# A nanobody against Lentzea IscA, mutant by mutant

The starting design is a 121-residue nanobody that does not sit anywhere convincingly on its target, the Fe-S cluster assembly iron-binding protein IscA from Lentzea. Every structure and outcome here is computed, so treat the effects as plausible predictions that no experiment has checked.

Target: MLDVSQRASQAINTIASAACRSEQGGLRISLTRKPAEGAGFALVVADEPVDGDQVVAGTAGSRVFLDHVAARCLSEQVLDVQGDDRGKFHFAVHRKS

Starting nanobody: QVQLQESGGGLEQPGGSLRLSCATSGVTGILLAVGWYRQAPGKQRELVATFTGGGRIKYADFVEGRFTISRDNAKNTVYLQMNGLRPEDTAVYYCHALLFDGASWEIRHYWGQGTQVTVSS

The predicted pose of the binder on its target:
Amino acid sequence: MLDVSQRASQAINTIASAACRSEQGGLRISLTRKPAEGAGFALVVADEPVDGDQVVAGTAGSRVFLDHVAARCLSEQVLDVQGDDRGKFHFAVHRKS
Amino acid sequence: QVQLQESGGGLEQPGGSLRLSCATSGVTGILLAVGWYRQAPGKQRELVATFTGGGRIKYADFVEGRFTISRDNAKNTVYLQMNGLRPEDTAVYYCHALLFDGASWEIRHYWGQGTQVTVSS
């Protein structure tokens, strides 16, 4: 099961507060053709999980919804937030230690 | 391209008022925060007022009820109404936006050019 770091949980809650209409909202991880740091997946705001999604809880009520492919591919990963000194932050995944 | 353009700065007397405007354009992705920071000479840039997620508003303590942030979504414009101006409010005021792009997984800060506010003593 994907782990969600404290920094990622905070970012997810900020995003959900800005964009979701539901208290049950979160970020959904789904396949994309234009990968960045996310290994072929996009982060999409969702008010609720799609039927069959794996639901993962972070801290402070944050929620991540994973489609079937994402749930398998990311099961041994940590979703984190990394920053640089140019004011750019990004979500990233890395192996569980 | 995200662009932020401030206007409305100027010279004012203590106790006076100014209204700053920030026109936003080219916003793609999700707007997480939009608001105002300021930087006085020799000081670090500091929060003044911002809209955050869900339309909530945050003010710095030094605002003490004198400033009001507002927005007009039809015009894509954020305002800062500044009342009860003091000489210590003299600074460059910057519009700031925080955006999330889910395709690239990026969260980025954007800044305007700044508008000078000067309150004479």

Numbering is sequential along each chain, with no antibody scheme applied. Mutations are always in the nanobody, and each mutant is built on and compared with the incumbent, the best design so far.

## 1. Ile30Phe

Ile30Phe, in CDR1, brings a predicted decline in affinity. The aromatic ring offers more hydrophobic surface, but neither version docks reliably, so no contact explains the drop.

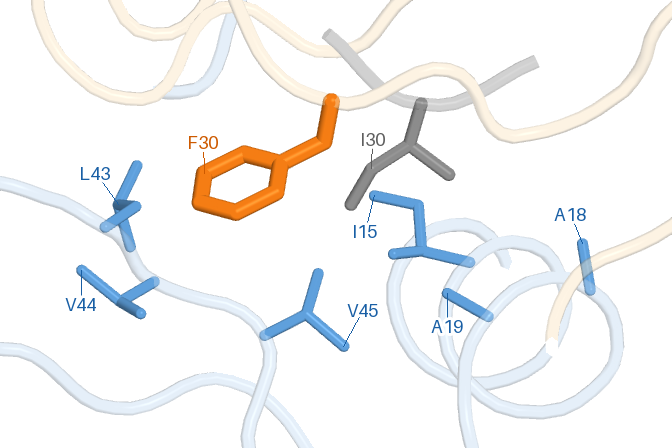
Ile30Phe near target Ile15, Ala19 and Val45, with the old side chain gray, the new one orange and target residues blue. The close-ups each come from a single predicted structure, whose polar contacts are dashed; the text counts only contacts that most of the models share.

## 2. Arg56Met and Glu106Asp

With Arg56Met in CDR2 and Glu106Asp in CDR3, binding is presumably reduced. One removes a positive charge and the other shortens an acid. The pose stays unresolved, and their effects cannot be separated.

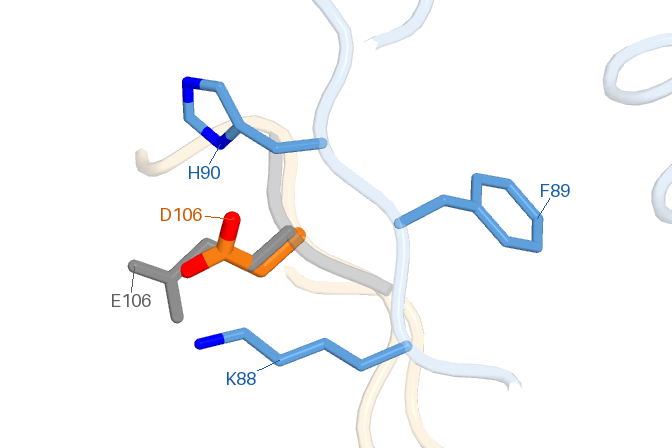
Glu106Asp beside target Lys88, Phe89 and His90.

## 3. Arg108Tyr

For Arg108Tyr, we'd expect weaker binding than the incumbent's. Trading this flexible CDR3 cation for an aromatic ring yields no dependable placement.

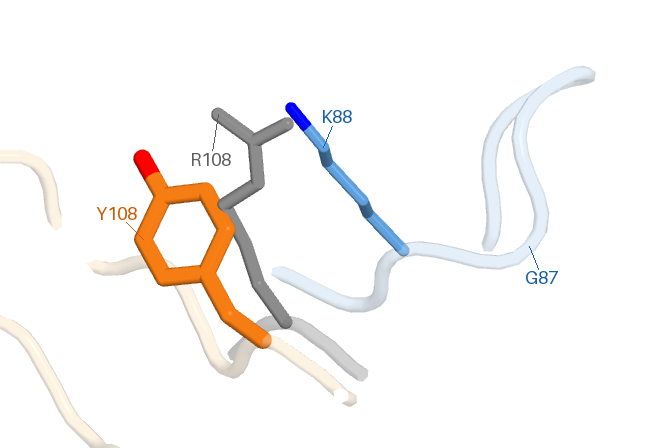
Arg108Tyr beside target Gly87 and Lys88.

## 4. Leu32Phe

Leu32Phe worsens the modelled affinity. This larger CDR1 hydrophobe also leaves the nanobody without a defined site.

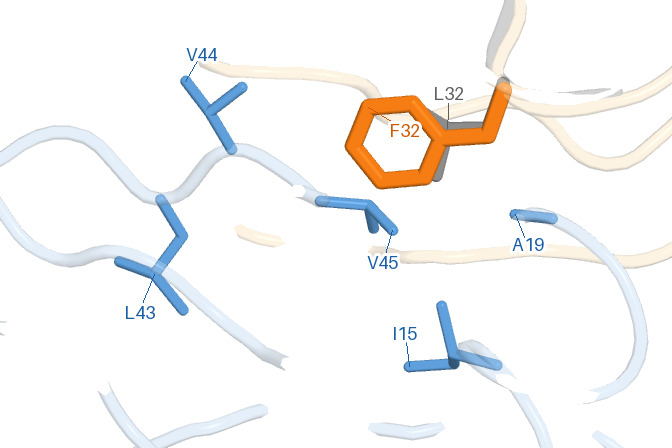
Leu32Phe near target Ile15, Ala19 and Val45, with the old binder overlaid on the new pose.

## 5. Gly53Ser

As a result of Gly53Ser, predicted affinity decreases. Serine adds a hydroxyl and restricts the CDR2 backbone, but there are no trustworthy contacts to interpret.

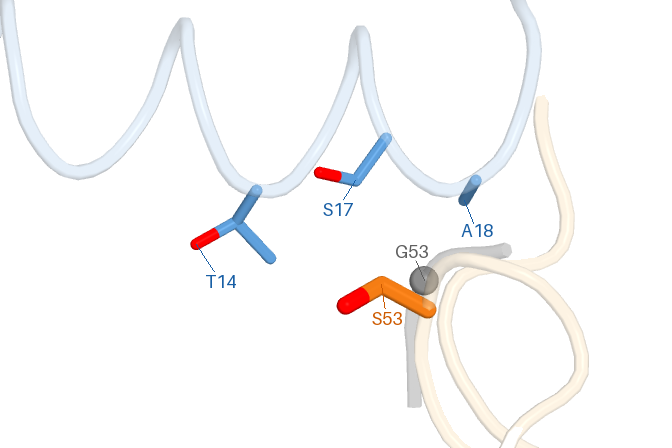
Gly53Ser near target Thr14, Ser17 and Ala18.

## 6. Leu32Asp

Leu32Asp falls below the incumbent in computed affinity. An acid here settles the pose no better than the ring did.

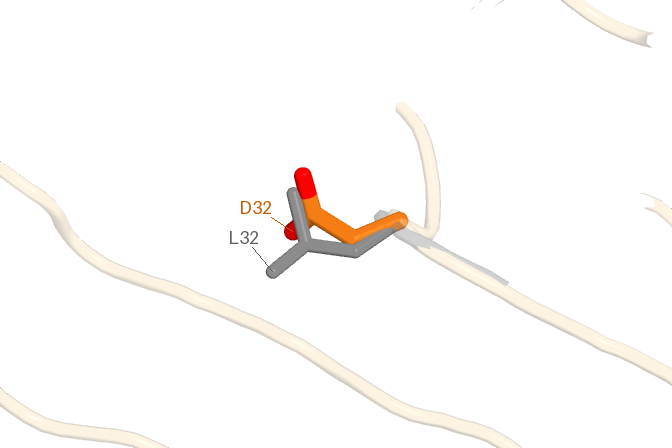
Leu32Asp, with the old binder overlaid on the new pose and no target residue close enough to draw.

## 7. Gly53Val

With Gly53Val applied, binding is presumably diminished. Valine brings a small, branched hydrophobe to CDR2, and the docking remains uncertain.

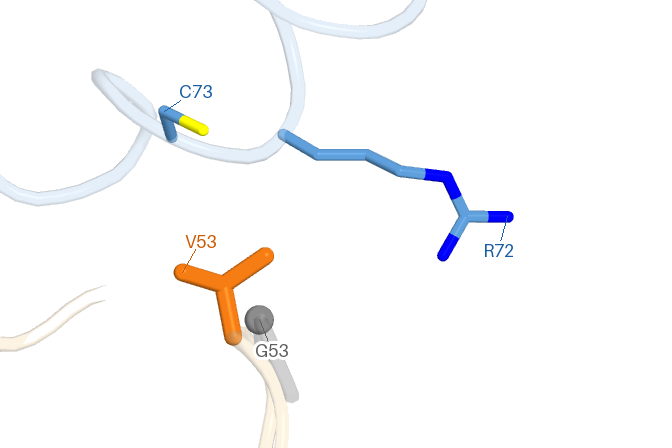
Gly53Val near target Arg72 and Cys73, with the old binder overlaid on the new pose.

## 8. Phe100Val

We'd expect Phe100Val to bind more weakly than the incumbent. It strips a large aromatic surface from CDR3, though without a credible pose we cannot say what that surface touched.

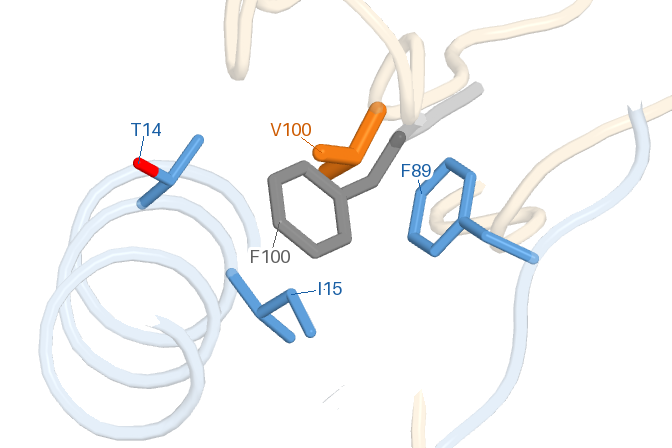
Phe100Val near target Thr14, Ile15 and Phe89, with the old binder overlaid on the new pose.

## 9. Gly54Arg

Gly54Arg improves the predicted affinity and becomes the incumbent. The nanobody now has a defined pose, with CDR2 at the end of the target helix spanning Thr14 to Ala19. Arg54 makes a main-chain hydrogen bond with target Ser17, hydrogen-bonds to the backbone of Cys20 and Ser22, and forms a salt bridge with Glu23.

A helix end tends to expose carbonyl oxygens, and with an acid nearby it is a natural home for a guanidinium group. That probably helps locate the loop.

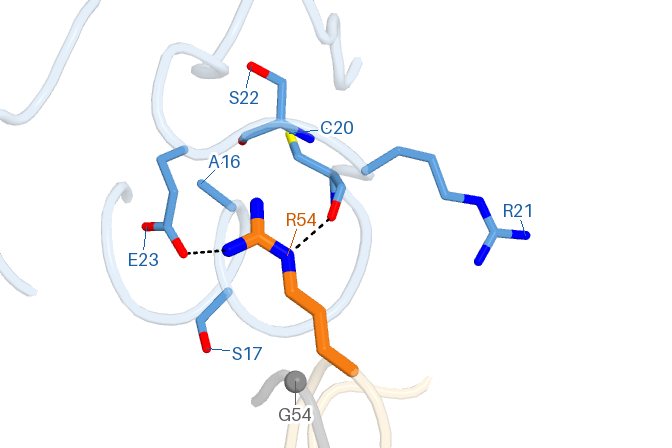
Gly54Arg among target Ser17, Cys20, Ser22 and Glu23.

## 10. Trp105Tyr and Ile107Phe

Together, Trp105Tyr and Ile107Phe decrease the modelled affinity, and the pose dissolves. In the incumbent, these CDR3 residues pair with a target strand through backbone hydrogen bonds, Trp105 with Phe91 and Ile107 with Phe89. Ile107 also leans on Phe89, while Trp105 nestles among target Phe41, Leu43, Phe91, Ala92 and Val93 and hydrogen-bonds to the Phe41 backbone. Either replacement could upset that fit.

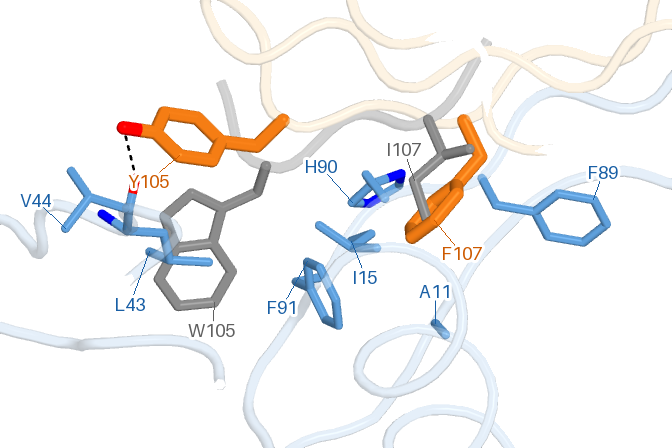
Trp105Tyr and Ile107Phe near target Ile15, Leu43, Phe89 and Phe91.

## 11. Ile107Val

Ile107Val marks a predicted decline from the incumbent. Only a methyl group goes, yet the pose is no longer reliable. The contact with target Phe89 may depend on it, or the whole arrangement may still be marginal.

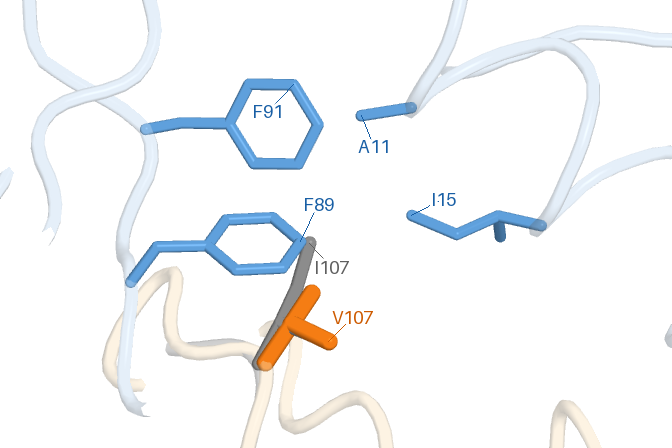
Ile107Val near target Ala11, Ile15, Phe89 and Phe91.

## 12. Leu32Lys and Ile107Val

With Leu32Lys and Ile107Val applied, binding is presumably enhanced, and both carry forward. The pose shifts. Leu32 lay against target Thr14, Ile15 and Ala18, whereas Lys32 only grazes Ala19. Val107 keeps the backbone bond to Phe89 and now packs against Ile15 and Phe91 as well as Phe89.

The nanobody's Ala33 and Thr52 settle onto target Ala18 and Ala19 respectively. In exchange, Ile30 leaves target Ala19 and Val45, Arg54 loses its bond to Cys20, and Arg56 comes close to the like-charged target Arg21.

Since Ile107Val alone lowered the predicted affinity, Lys32 makes the difference between these two mutants. It may work by freeing CDR1 from the helix so that the nanobody can reseat.

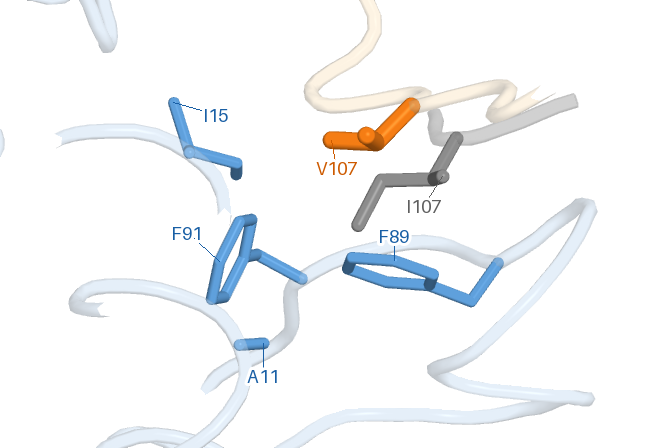
Ile107Val in the double mutant, near target Ala11, Ile15, Phe89 and Phe91.

## 13. Gly53Ile

For Gly53Ile, we'd expect stronger binding than the incumbent's, so it takes over. Glycine made no persistent contact. Ile53 forms a main-chain hydrogen bond with target Ala19 and packs against Val45, Ala46 and Asp47, while its neighbour Thr52 gains target Cys20.

The side chain seems to cover an available patch at the strand's end. Serine and valine were tried here before there was a stable pose, so they make imperfect comparisons.

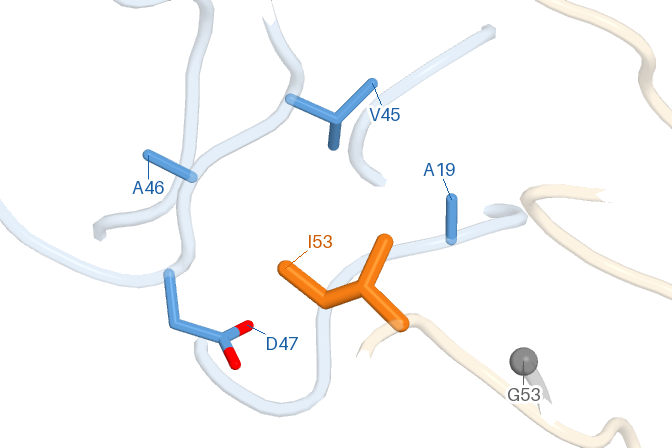
Gly53Ile beside target Ala19, Val45, Ala46 and Asp47.

## 14. Lys32Leu

Lys32Leu worsens the predicted affinity sharply. Where lysine brushed target Ala19, leucine packs on Val45. Ile53 gains packing on target Ala19 and Glu106 on Lys88, but the nanobody's Phe100 loses target Leu27, Val45 and Phe91.

Leucine plausibly competes with Phe100 for the same hydrophobic surface, so a new local contact can cost better ones elsewhere.

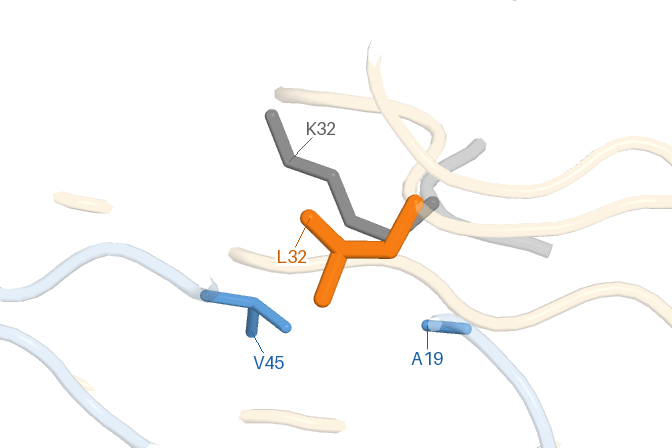
Lys32Leu beside target Ala19 and Val45.

## 15. Trp105Tyr

As a result of Trp105Tyr alone, computed affinity drops steeply, and no convincing pose survives. The incumbent's tryptophan contacts target Ile29, Phe41, Leu43, Leu79, Phe91, Ala92 and Val93. Tyrosine is smaller and lacks the indole NH, so it probably can neither fill this pocket nor reproduce the hydrogen bond to the Phe41 backbone.

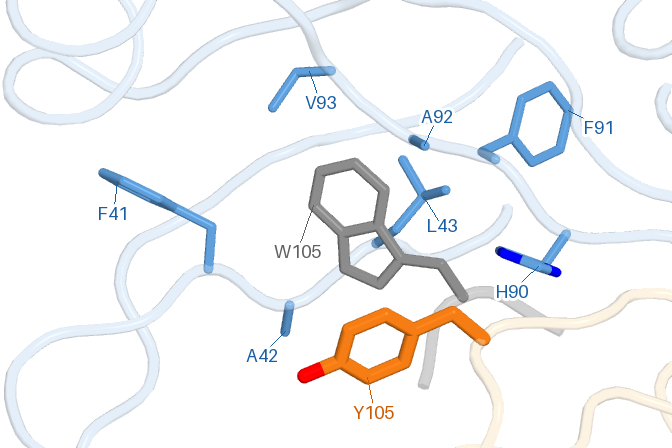
Trp105Tyr near target Phe41, Leu43, Phe91 and Val93, with the mutant overlaid on the earlier pose.

## 16. Val107Ile

Val107Ile brings a large predicted decline. Isoleucine keeps the backbone bond to target Phe89 and the packing on Ile15 and Phe91, but no longer packs on Phe89. Ile53 gains contact with target Ala19.

These modest changes hardly account for the size of the loss. The reseated interface may leave no room for the extra methyl, even though isoleucine was preferred alongside Leu32.

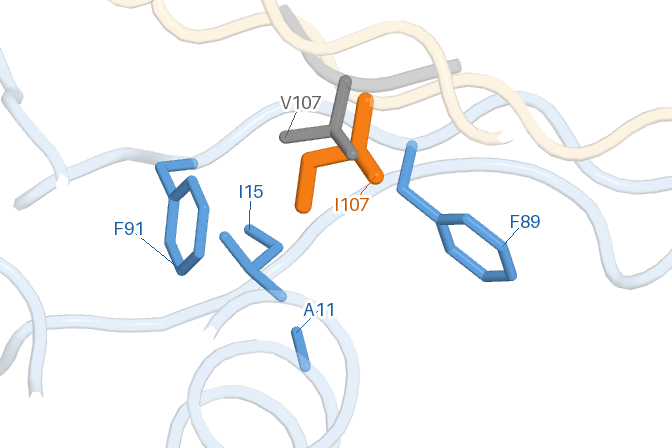
Val107Ile near target Ala11, Ile15, Phe89 and Phe91.

## 17. Thr50Asp

With Thr50Asp applied, binding is presumably much reduced, and the docking becomes uncertain. Thr50, in CDR2, makes only glancing contact with target Ala18. A carboxylate there would likely be poorly solvated and repelled by the carbonyls at the helix end.

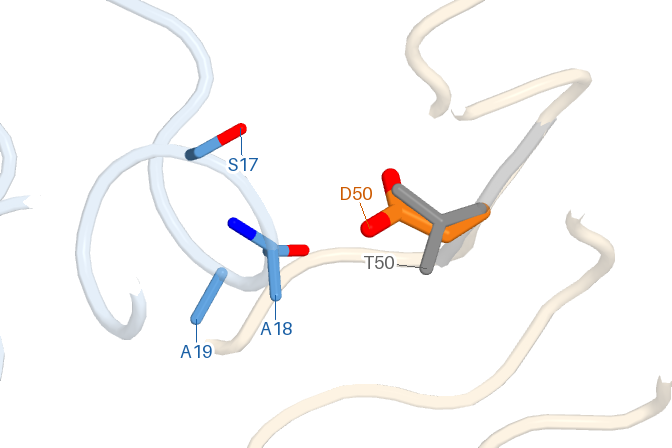
Thr50Asp near target Ser17, Ala18 and Ala19, with the mutant overlaid on the earlier pose.

## 18. Ile53Val and Phe100Trp

For Ile53Val with Phe100Trp, we'd expect far weaker binding than the incumbent's. Val53 moves its backbone bond from target Ala19 to Ala18 and packs on Ala19, abandoning Val45, Ala46 and Asp47. Trp100 retains target Ile15, Leu43 and Val45 but loses Leu27, Val44 and Phe91.

Ala33 and Thr52 also give up packing on the target helix, and new contacts from Tyr37, Trp105 and Glu106 do not appear to compensate. Valine may be too short or tryptophan too bulky, but this mutant cannot tell us which.

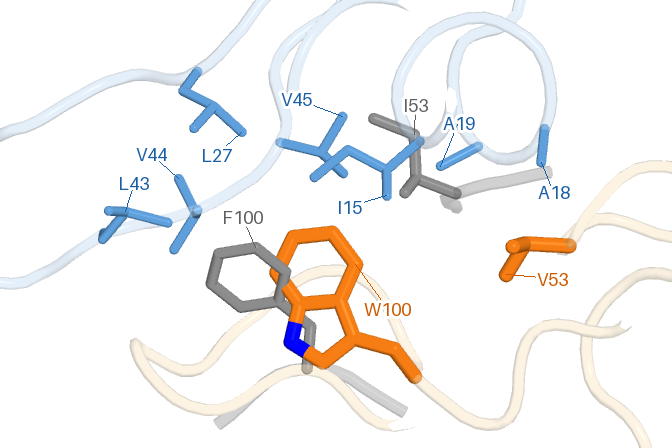
Ile53Val and Phe100Trp near target Ile15, Ala19, Leu27, Leu43 and Val45.

## 19. Ile57Thr

Ile57Thr improves the modelled affinity and becomes the incumbent. Ile57, in CDR2, had only fleeting contact with target Arg21, whereas Thr57 hydrogen-bonds to it through its own main chain. The hydroxyl is not the partner, so the smaller, more polar side chain probably helps indirectly, by letting the loop settle.

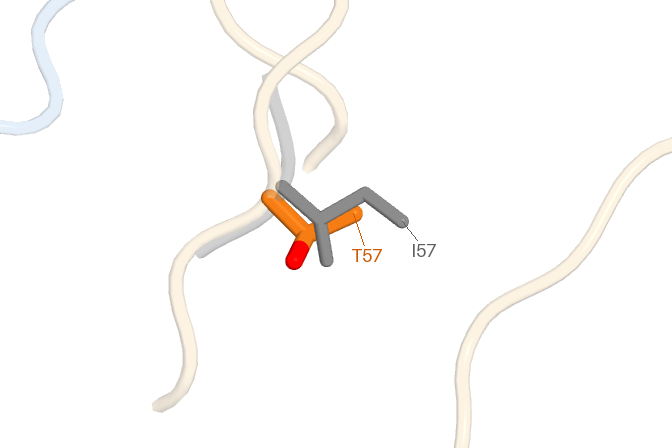
Ile57Thr, with no target residue close enough to draw.

## The resulting design

The best design carries Leu32Lys, Gly53Ile, Gly54Arg, Ile57Thr and Ile107Val. It has a well-defined modelled interface and is predicted to bind far better than the starting nanobody.

Final nanobody: QVQLQESGGGLEQPGGSLRLSCATSGVTGILKAVGWYRQAPGKQRELVATFTIRGRTKYADFVEGRFTISRDNAKNTVYLQMNGLRPEDTAVYYCHALLFDGASWEVRHYWGQGTQVTVSS

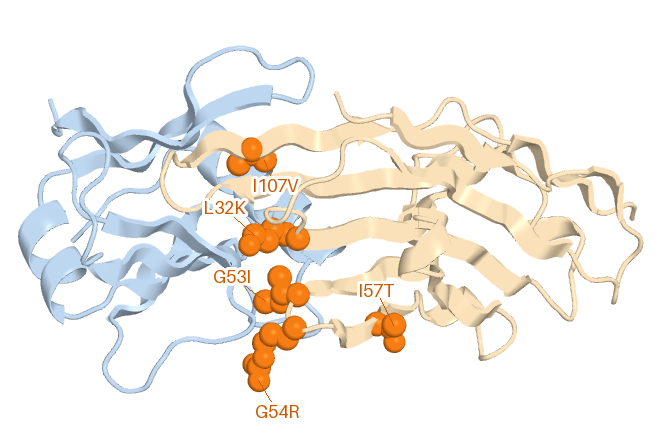
The final complex, with the target pale blue, the nanobody pale orange and side chains that differ from the start as orange spheres.

## What this target wants

The predictions favor a CDR3 that pairs with the target's strands while covering the hydrophobic surface beside them. Gly102, Trp105, Val107 and His109 make backbone bonds to target Leu43, Phe91, Phe89 and Gly87, respectively. Position 105 wants tryptophan for the pocket around target Phe41, Leu43 and Val93. Position 100 is well served by phenylalanine against Ile15, Leu27, Leu43, Val45 and Phe91, and position 107 by compact valine in this pose.

At the helix end, they favor small, uncharged residues at nanobody positions 33, 50 and 52, close to target Ala18, Ala19 and Cys20. Ile53 reaches the Val45 patch, Thr57 meets Arg21, and Lys58 hydrogen-bonds to the backbone of Ser17 and Cys20. Arg54 first brought a defined pose, although it is not among the final contacts. Lysine suits position 32, apparently by leaving Phe100 its place.

Once this pose is established, the predictions argue against leucine at 32, aspartate at 50, tyrosine at 105, isoleucine at 107, and valine at 53 combined with tryptophan at 100. Position 107 shows how much these preferences can depend on the rest of the interface.